# Changing a nanobody against the RRM domain of human RNA-binding protein 19

The target was the RRM domain of human probable RNA-binding protein 19.

Target sequence: HTVKLRGAPFNVTEKNVMEFLAPLKPVAIRIVRNAHGNKTGYIFVDFSNEEEVKQALKCNREYMGGRYIEVFREKN

Starting nanobody, numbered sequentially along the chain: QLQLVESGGGLVQAGGSLRLSCTASGSTSAMGWFRQGPGKEREFVAYISRSGDSTYYADSVKGRFTISRDNAKNTLYLQMNSLKSEDTAVYYCAAKSLYYVAGPVWGKGTRVTVSS

All structures and binding outcomes here were estimated by computation, and none was measured.

## Mutant 1: Y56W

Y56W, at the end of the nanobody's CDR2 loop, was predicted to strengthen binding and was kept. Tyrosine had packed against target Pro9, Asn11 and Gly65 and hydrogen-bonded to Asn11 and Asn16. Tryptophan retained the bond to Asn11 and lay against Asn16 and Gly65. Its broader ring may have covered this surface well enough to outweigh the lost contacts.

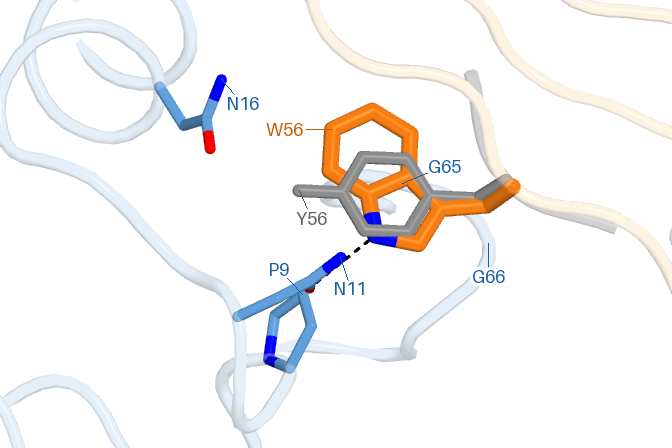
Y56W, with the old side chain in gray, the new one in orange and target Pro9, Asn11, Asn16, Gly65 and Gly66 in blue. Each close-up shows one of several predicted models, with close polar atoms joined by dashes; a bond that most other predictions lack is treated as absent in the text.

## Mutant 2: Y99R

Y99R, in CDR3, left predicted binding about the same and was not kept. Both tyrosine and arginine only grazed target Pro23, and the new positive charge found no partner.

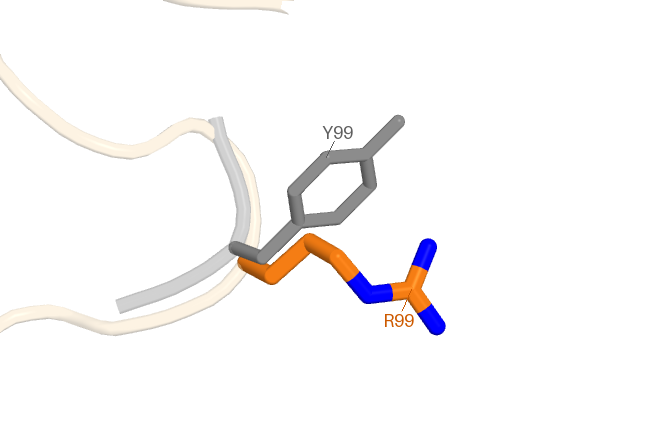
Y99R, with no target residue near enough to draw.

## Mutant 3: G103L

G103L, further along CDR3, came out level with the best design so far, so glycine stayed. Both residues made a backbone hydrogen bond with target Glu62, which needed no particular side chain. The nanobody's Trp56 gained packing against target Asn11, without evident benefit.

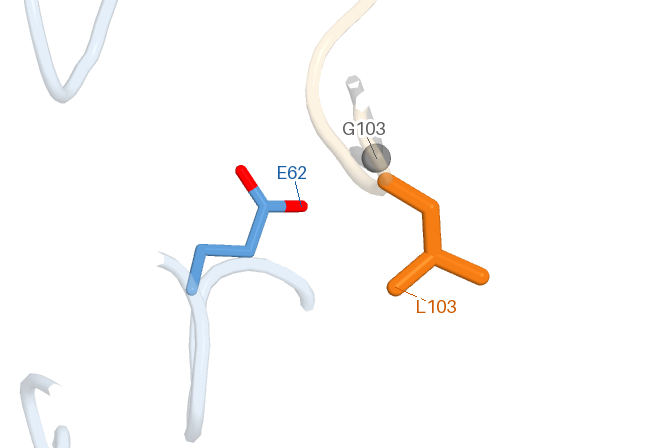
G103L beside target Glu62.

## Mutant 4: Y47L

Y47L, at the start of CDR2, was predicted to weaken binding and was dropped. Tyrosine had rested against target Met64 and Gly65, whereas the leucine mutant could not be placed on the target with confidence. A branched, purely nonpolar side chain may have been a poor match for the exposed backbone there.

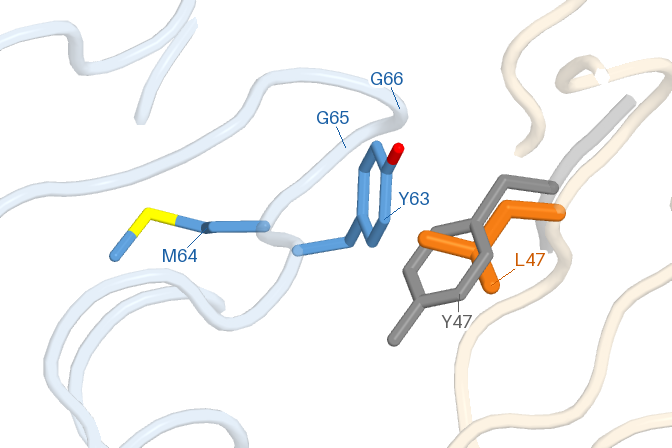
Y47L near target Tyr63, Met64, Gly65 and Gly66.

## Mutant 5: S49Y

The CDR2 change S49Y came out behind in the prediction and was discarded. Serine had made only glancing contact with target Glu19, and tyrosine gave no reliable bound structure. There may have been too little room for a ring.

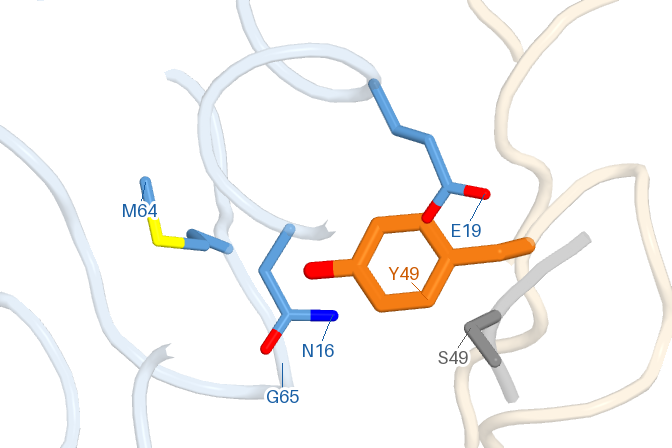
S49Y with target Asn16, Glu19, Met64 and Gly65.

## Mutant 6: Y100L

Predicted binding was essentially unchanged by Y100L in CDR3, which was not adopted. Leucine brushed target Ala22 and Pro23 just as tyrosine had, suggesting that the aromatic ring offered nothing special.

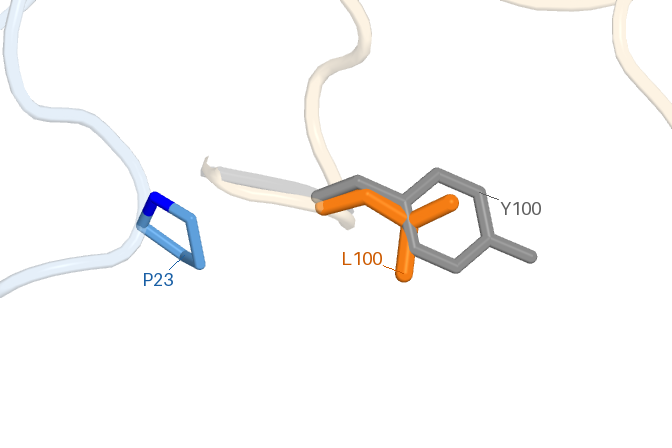
Y100L next to target Pro23.

## Mutant 7: S97I

With S97I in CDR3, predicted binding was weaker, and serine stayed. It had only skimmed target Ala22, yet isoleucine left the nanobody's placement uncertain. So faint a contact did not explain the loss, though a bulkier, branched residue might have disturbed the loop.

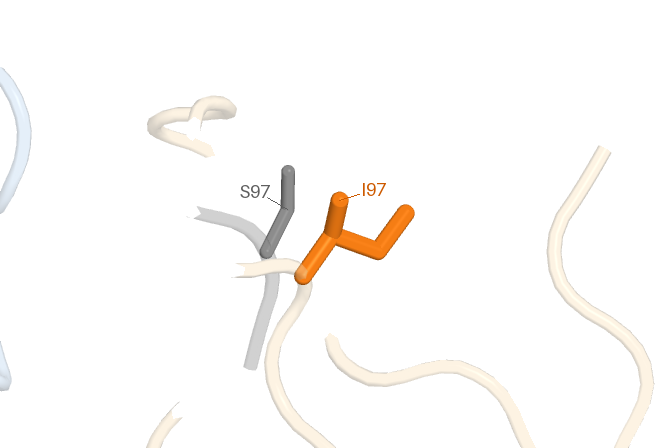
S97I, with no target residue within drawing distance.

## Mutant 8: W56T

W56T was predicted to weaken binding and was rejected. Tryptophan had bonded to target Asn11 and covered Asn16 and Gly65, but no dependable complex emerged with threonine. It was probably too short to span that patch.

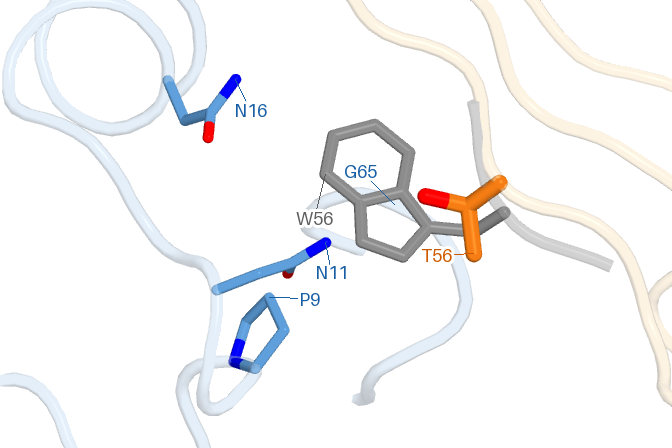
W56T with target Pro9, Asn11, Asn16 and Gly65.

## Mutant 9: S97N

S97N made little difference to predicted binding and was set aside. Serine's faint touch on target Ala22 gave way to no consistent contact, while the nanobody's Ala30 gained packing against target Glu19. Taken with S97I, this suggested that the position tolerated a modest polar residue better than a branched hydrophobic one.

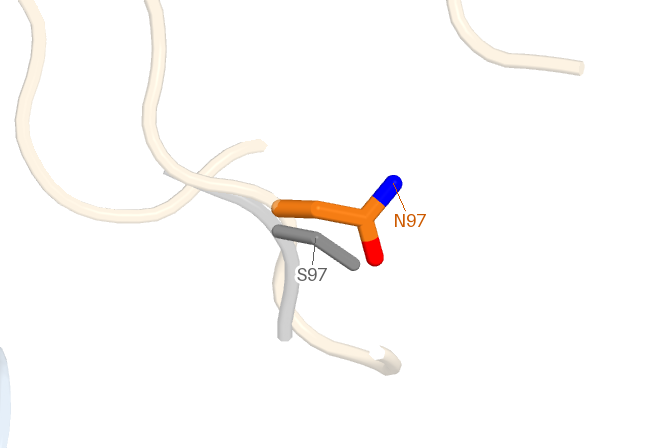
S97N, with no target residue close enough to show.

## Mutant 10: K96L

K96L, near the base of CDR3, came out far behind in the prediction and was dropped. Lysine had packed against target Phe20, hydrogen-bonded to its backbone and formed a salt bridge with Glu62. The leucine mutant had no trustworthy bound arrangement. Leucine lacks the charged amino group behind both polar interactions, which likely accounted for the large loss.

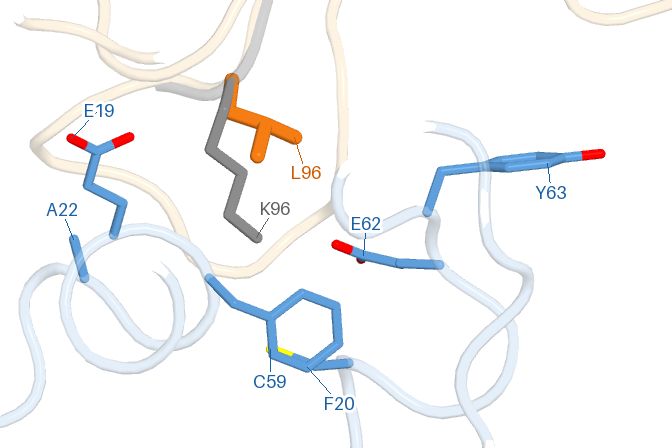
K96L laid onto the earlier design's pose, among target residues including Phe20 and Glu62.

## Mutant 11: W56M

Predicted binding was weaker with W56M, so tryptophan remained. Methionine packed against target Pro9 in place of the contacts with Asn11, Asn16 and Gly65. Elsewhere, nanobody Ala30 gained packing against target Glu19, nanobody Tyr47 gained hydrogen bonds to target Asn16 and Glu19, and nanobody Lys96 lost its packing against target Phe20. With tyrosine, threonine and methionine all trailing tryptophan, the position appeared to prefer a large, flat ring.

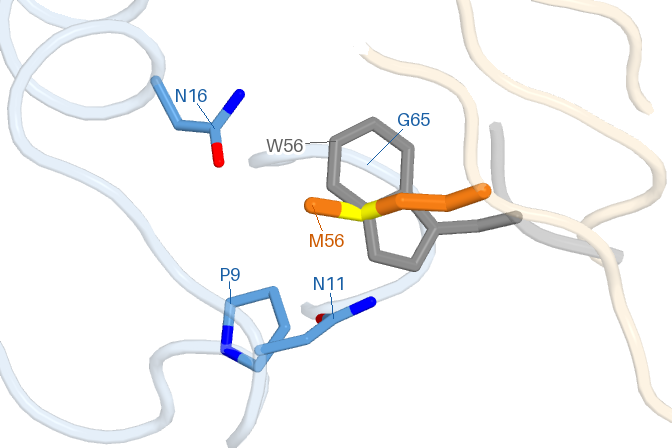
W56M alongside target Pro9, Asn11, Asn16 and Gly65.

## Mutant 12: V101Q

V101Q, in CDR3, was predicted to weaken binding and was not kept. Valine had nestled against target Pro23, Leu24 and Gln55, while glutamine yielded no convincing placement. A longer, polar side chain plausibly suited this largely nonpolar patch less well.

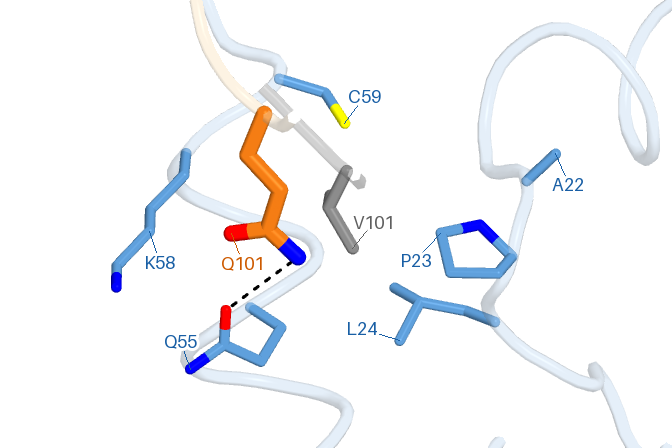
V101Q among target residues including Pro23, Leu24 and Gln55.

## Mutant 13: S54Q

S54Q, in CDR2, roughly tied with the best design so far and was not carried forward. Serine and glutamine each hydrogen-bonded to target Asn16, so the extra length apparently added nothing.

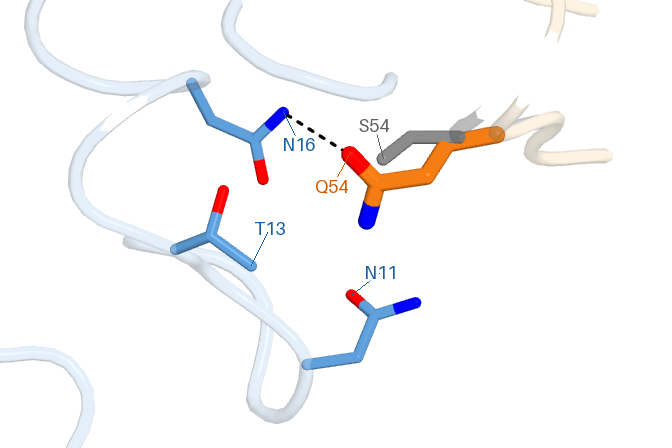
S54Q near target Asn11, Thr13 and Asn16.

## Mutant 14: Y100G and P104N

Together, the CDR3 changes Y100G and P104N came out ahead in the prediction, and both were kept. Tyr100 had brushed target Ala22 and Pro23, and glycine brushed only Pro23. Asn104 preserved proline's packing against target Glu62 and added a backbone hydrogen bond to it, perhaps through the backbone NH that proline lacks.

Nanobody Phe44, Trp56 and Ala102 also gained packing against target Tyr63, Gly66 and Leu24, respectively. Meanwhile, nanobody Arg50 lost its backbone hydrogen bond to target Glu19, and nanobody Ser51 and Asp53 lost their polar links to target Lys15. The binder seemed to have resettled, but this mutant alone could not show which change was responsible.

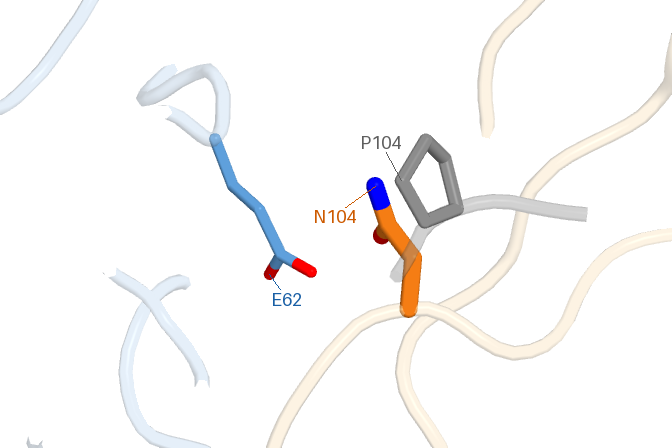
P104N beside target Glu62.

## Mutant 15: S29N

S29N, in CDR1, was predicted to weaken binding greatly and was discarded. Serine had lightly touched target Glu19 and Ala22. Asparagine packed against Ala22, and nanobody Arg50 regained its backbone hydrogen bond to target Glu19. These apparent gains did not explain the result.

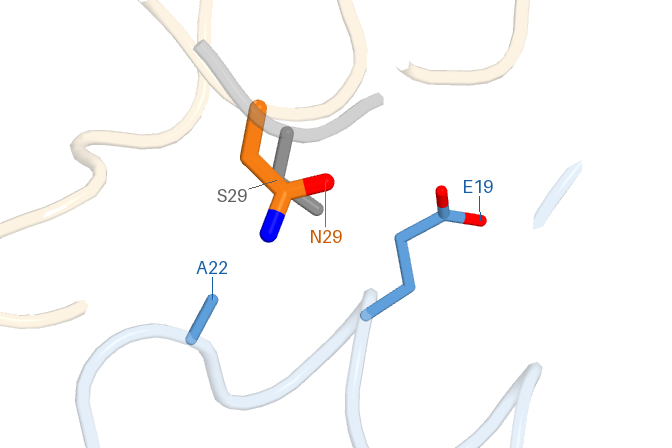
S29N with target Glu19 and Ala22.

## Mutant 16: Y47N

Y47N was predicted to strengthen binding greatly and joined the best design so far. Tyrosine had simply packed against target Gly65. Asparagine kept that contact and added a hydrogen bond to the Gly65 backbone, while nanobody Arg50 recovered its backbone bond to target Glu19. Glycine leaves its backbone accessible, and a short amide seemed well placed to reach it. Leucine, similar in size but unable to make that bond, had fared worse than tyrosine in an earlier design.

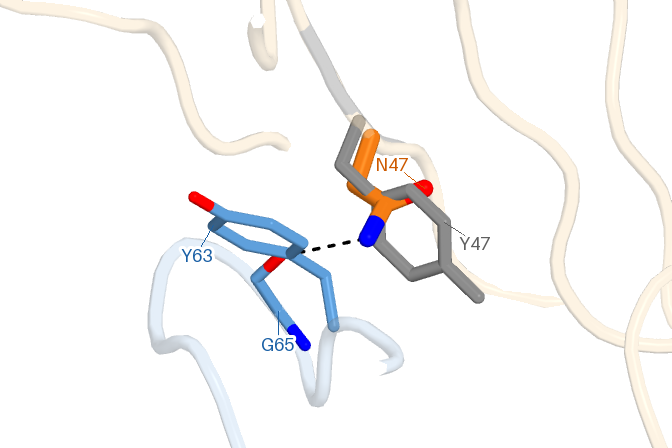
Y47N next to target Tyr63 and Gly65.

## Mutant 17: S49Y and L98Y

Predicted binding was far weaker with S49Y in CDR2 and L98Y in CDR3, and neither was kept. Ser49 had grazed target Glu19 and Leu98 had grazed target Pro23, but the double mutant could not be positioned reliably. S49Y had already been unfavorable alone, making it a likely contributor, while the effect of L98Y remained unknown.

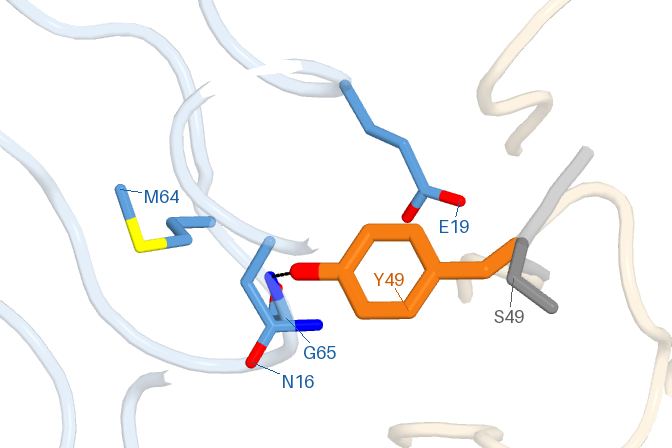
S49Y near target Asn16, Glu19, Met64 and Gly65.

## Mutant 18: G100Y

G100Y, which restored the original tyrosine, came out far behind in the prediction, so glycine stayed. Tyrosine added only a faint touch on target Ala22 to the one on Pro23, but distant contacts shifted. Nanobody Phe44 moved from target Tyr63 to Gly65, and nanobody Trp56 and Ala102 lost their packing against target Gly66 and Leu24. Nanobody Ser51 and Ser54 gained hydrogen bonds to target Lys15 and Asn16, respectively.

This reversed much of the rearrangement in mutant 14 and showed that Gly100 mattered in this design. Glycine's flexibility or small size may have let CDR3 settle in a way that tyrosine, and earlier leucine, did not.

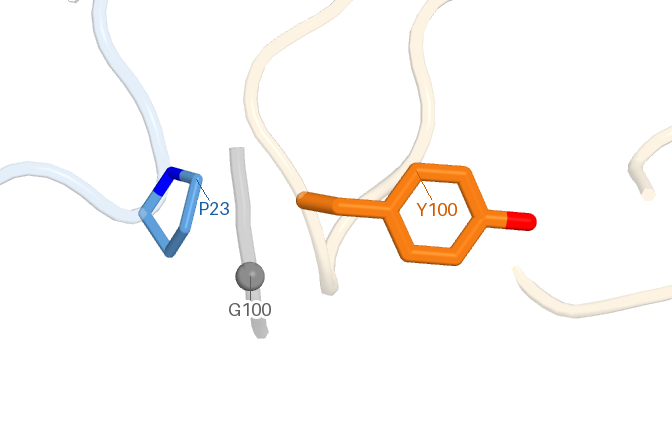
G100Y beside target Pro23.

## The best design overall

The best design was mutant 16, carrying Y47N, Y56W, Y100G and P104N. Its predicted binding was far stronger than the starting nanobody's, and its interface was modelled with confidence.

Final sequence: QLQLVESGGGLVQAGGSLRLSCTASGSTSAMGWFRQGPGKEREFVANISRSGDSTWYADSVKGRFTISRDNAKNTLYLQMNSLKSEDTAVYYCAAKSLYGVAGNVWGKGTRVTVSS

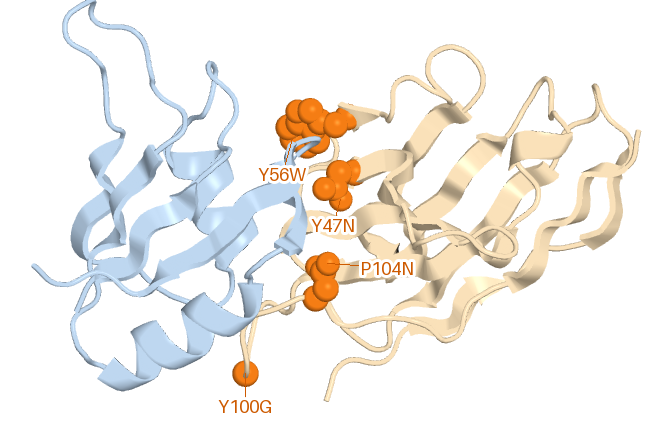
The final complex, with the target in pale blue, the nanobody in pale orange and the changed side chains as orange spheres.

## What this target wants from a binder

The predictions favored a binder that gripped the target from Glu62 to Gly66. In the final model, nanobody Phe34 and Phe44 packed against target Tyr63, while Trp56, the best residue tried at its position, covered target Gly65 and Gly66. A short amide at nanobody position 47 bonded to the target's Gly65 backbone. Nanobody Lys96 linked target Glu62 and Phe20 with its long, charged side chain. Nanobody Asn104 added a backbone bond to target Glu62, although P104N was never tested alone.

Around this core, nanobody Arg50 and Asp53 made polar contacts with target Glu19 and Lys15, the Asp53 salt bridge appearing again in the final model. Nanobody Ala102 lay against target Leu24 and Gln55. Nearby in CDR3, the predictions preferred glycine at 100 and valine over glutamine at 101.

The changes to avoid, by these predictions, were a nonpolar replacement for Lys96, a smaller side chain at 56, leucine at 47 and added bulk at several lightly touching positions: asparagine at 29, tyrosine at 49 or 100, and isoleucine at 97.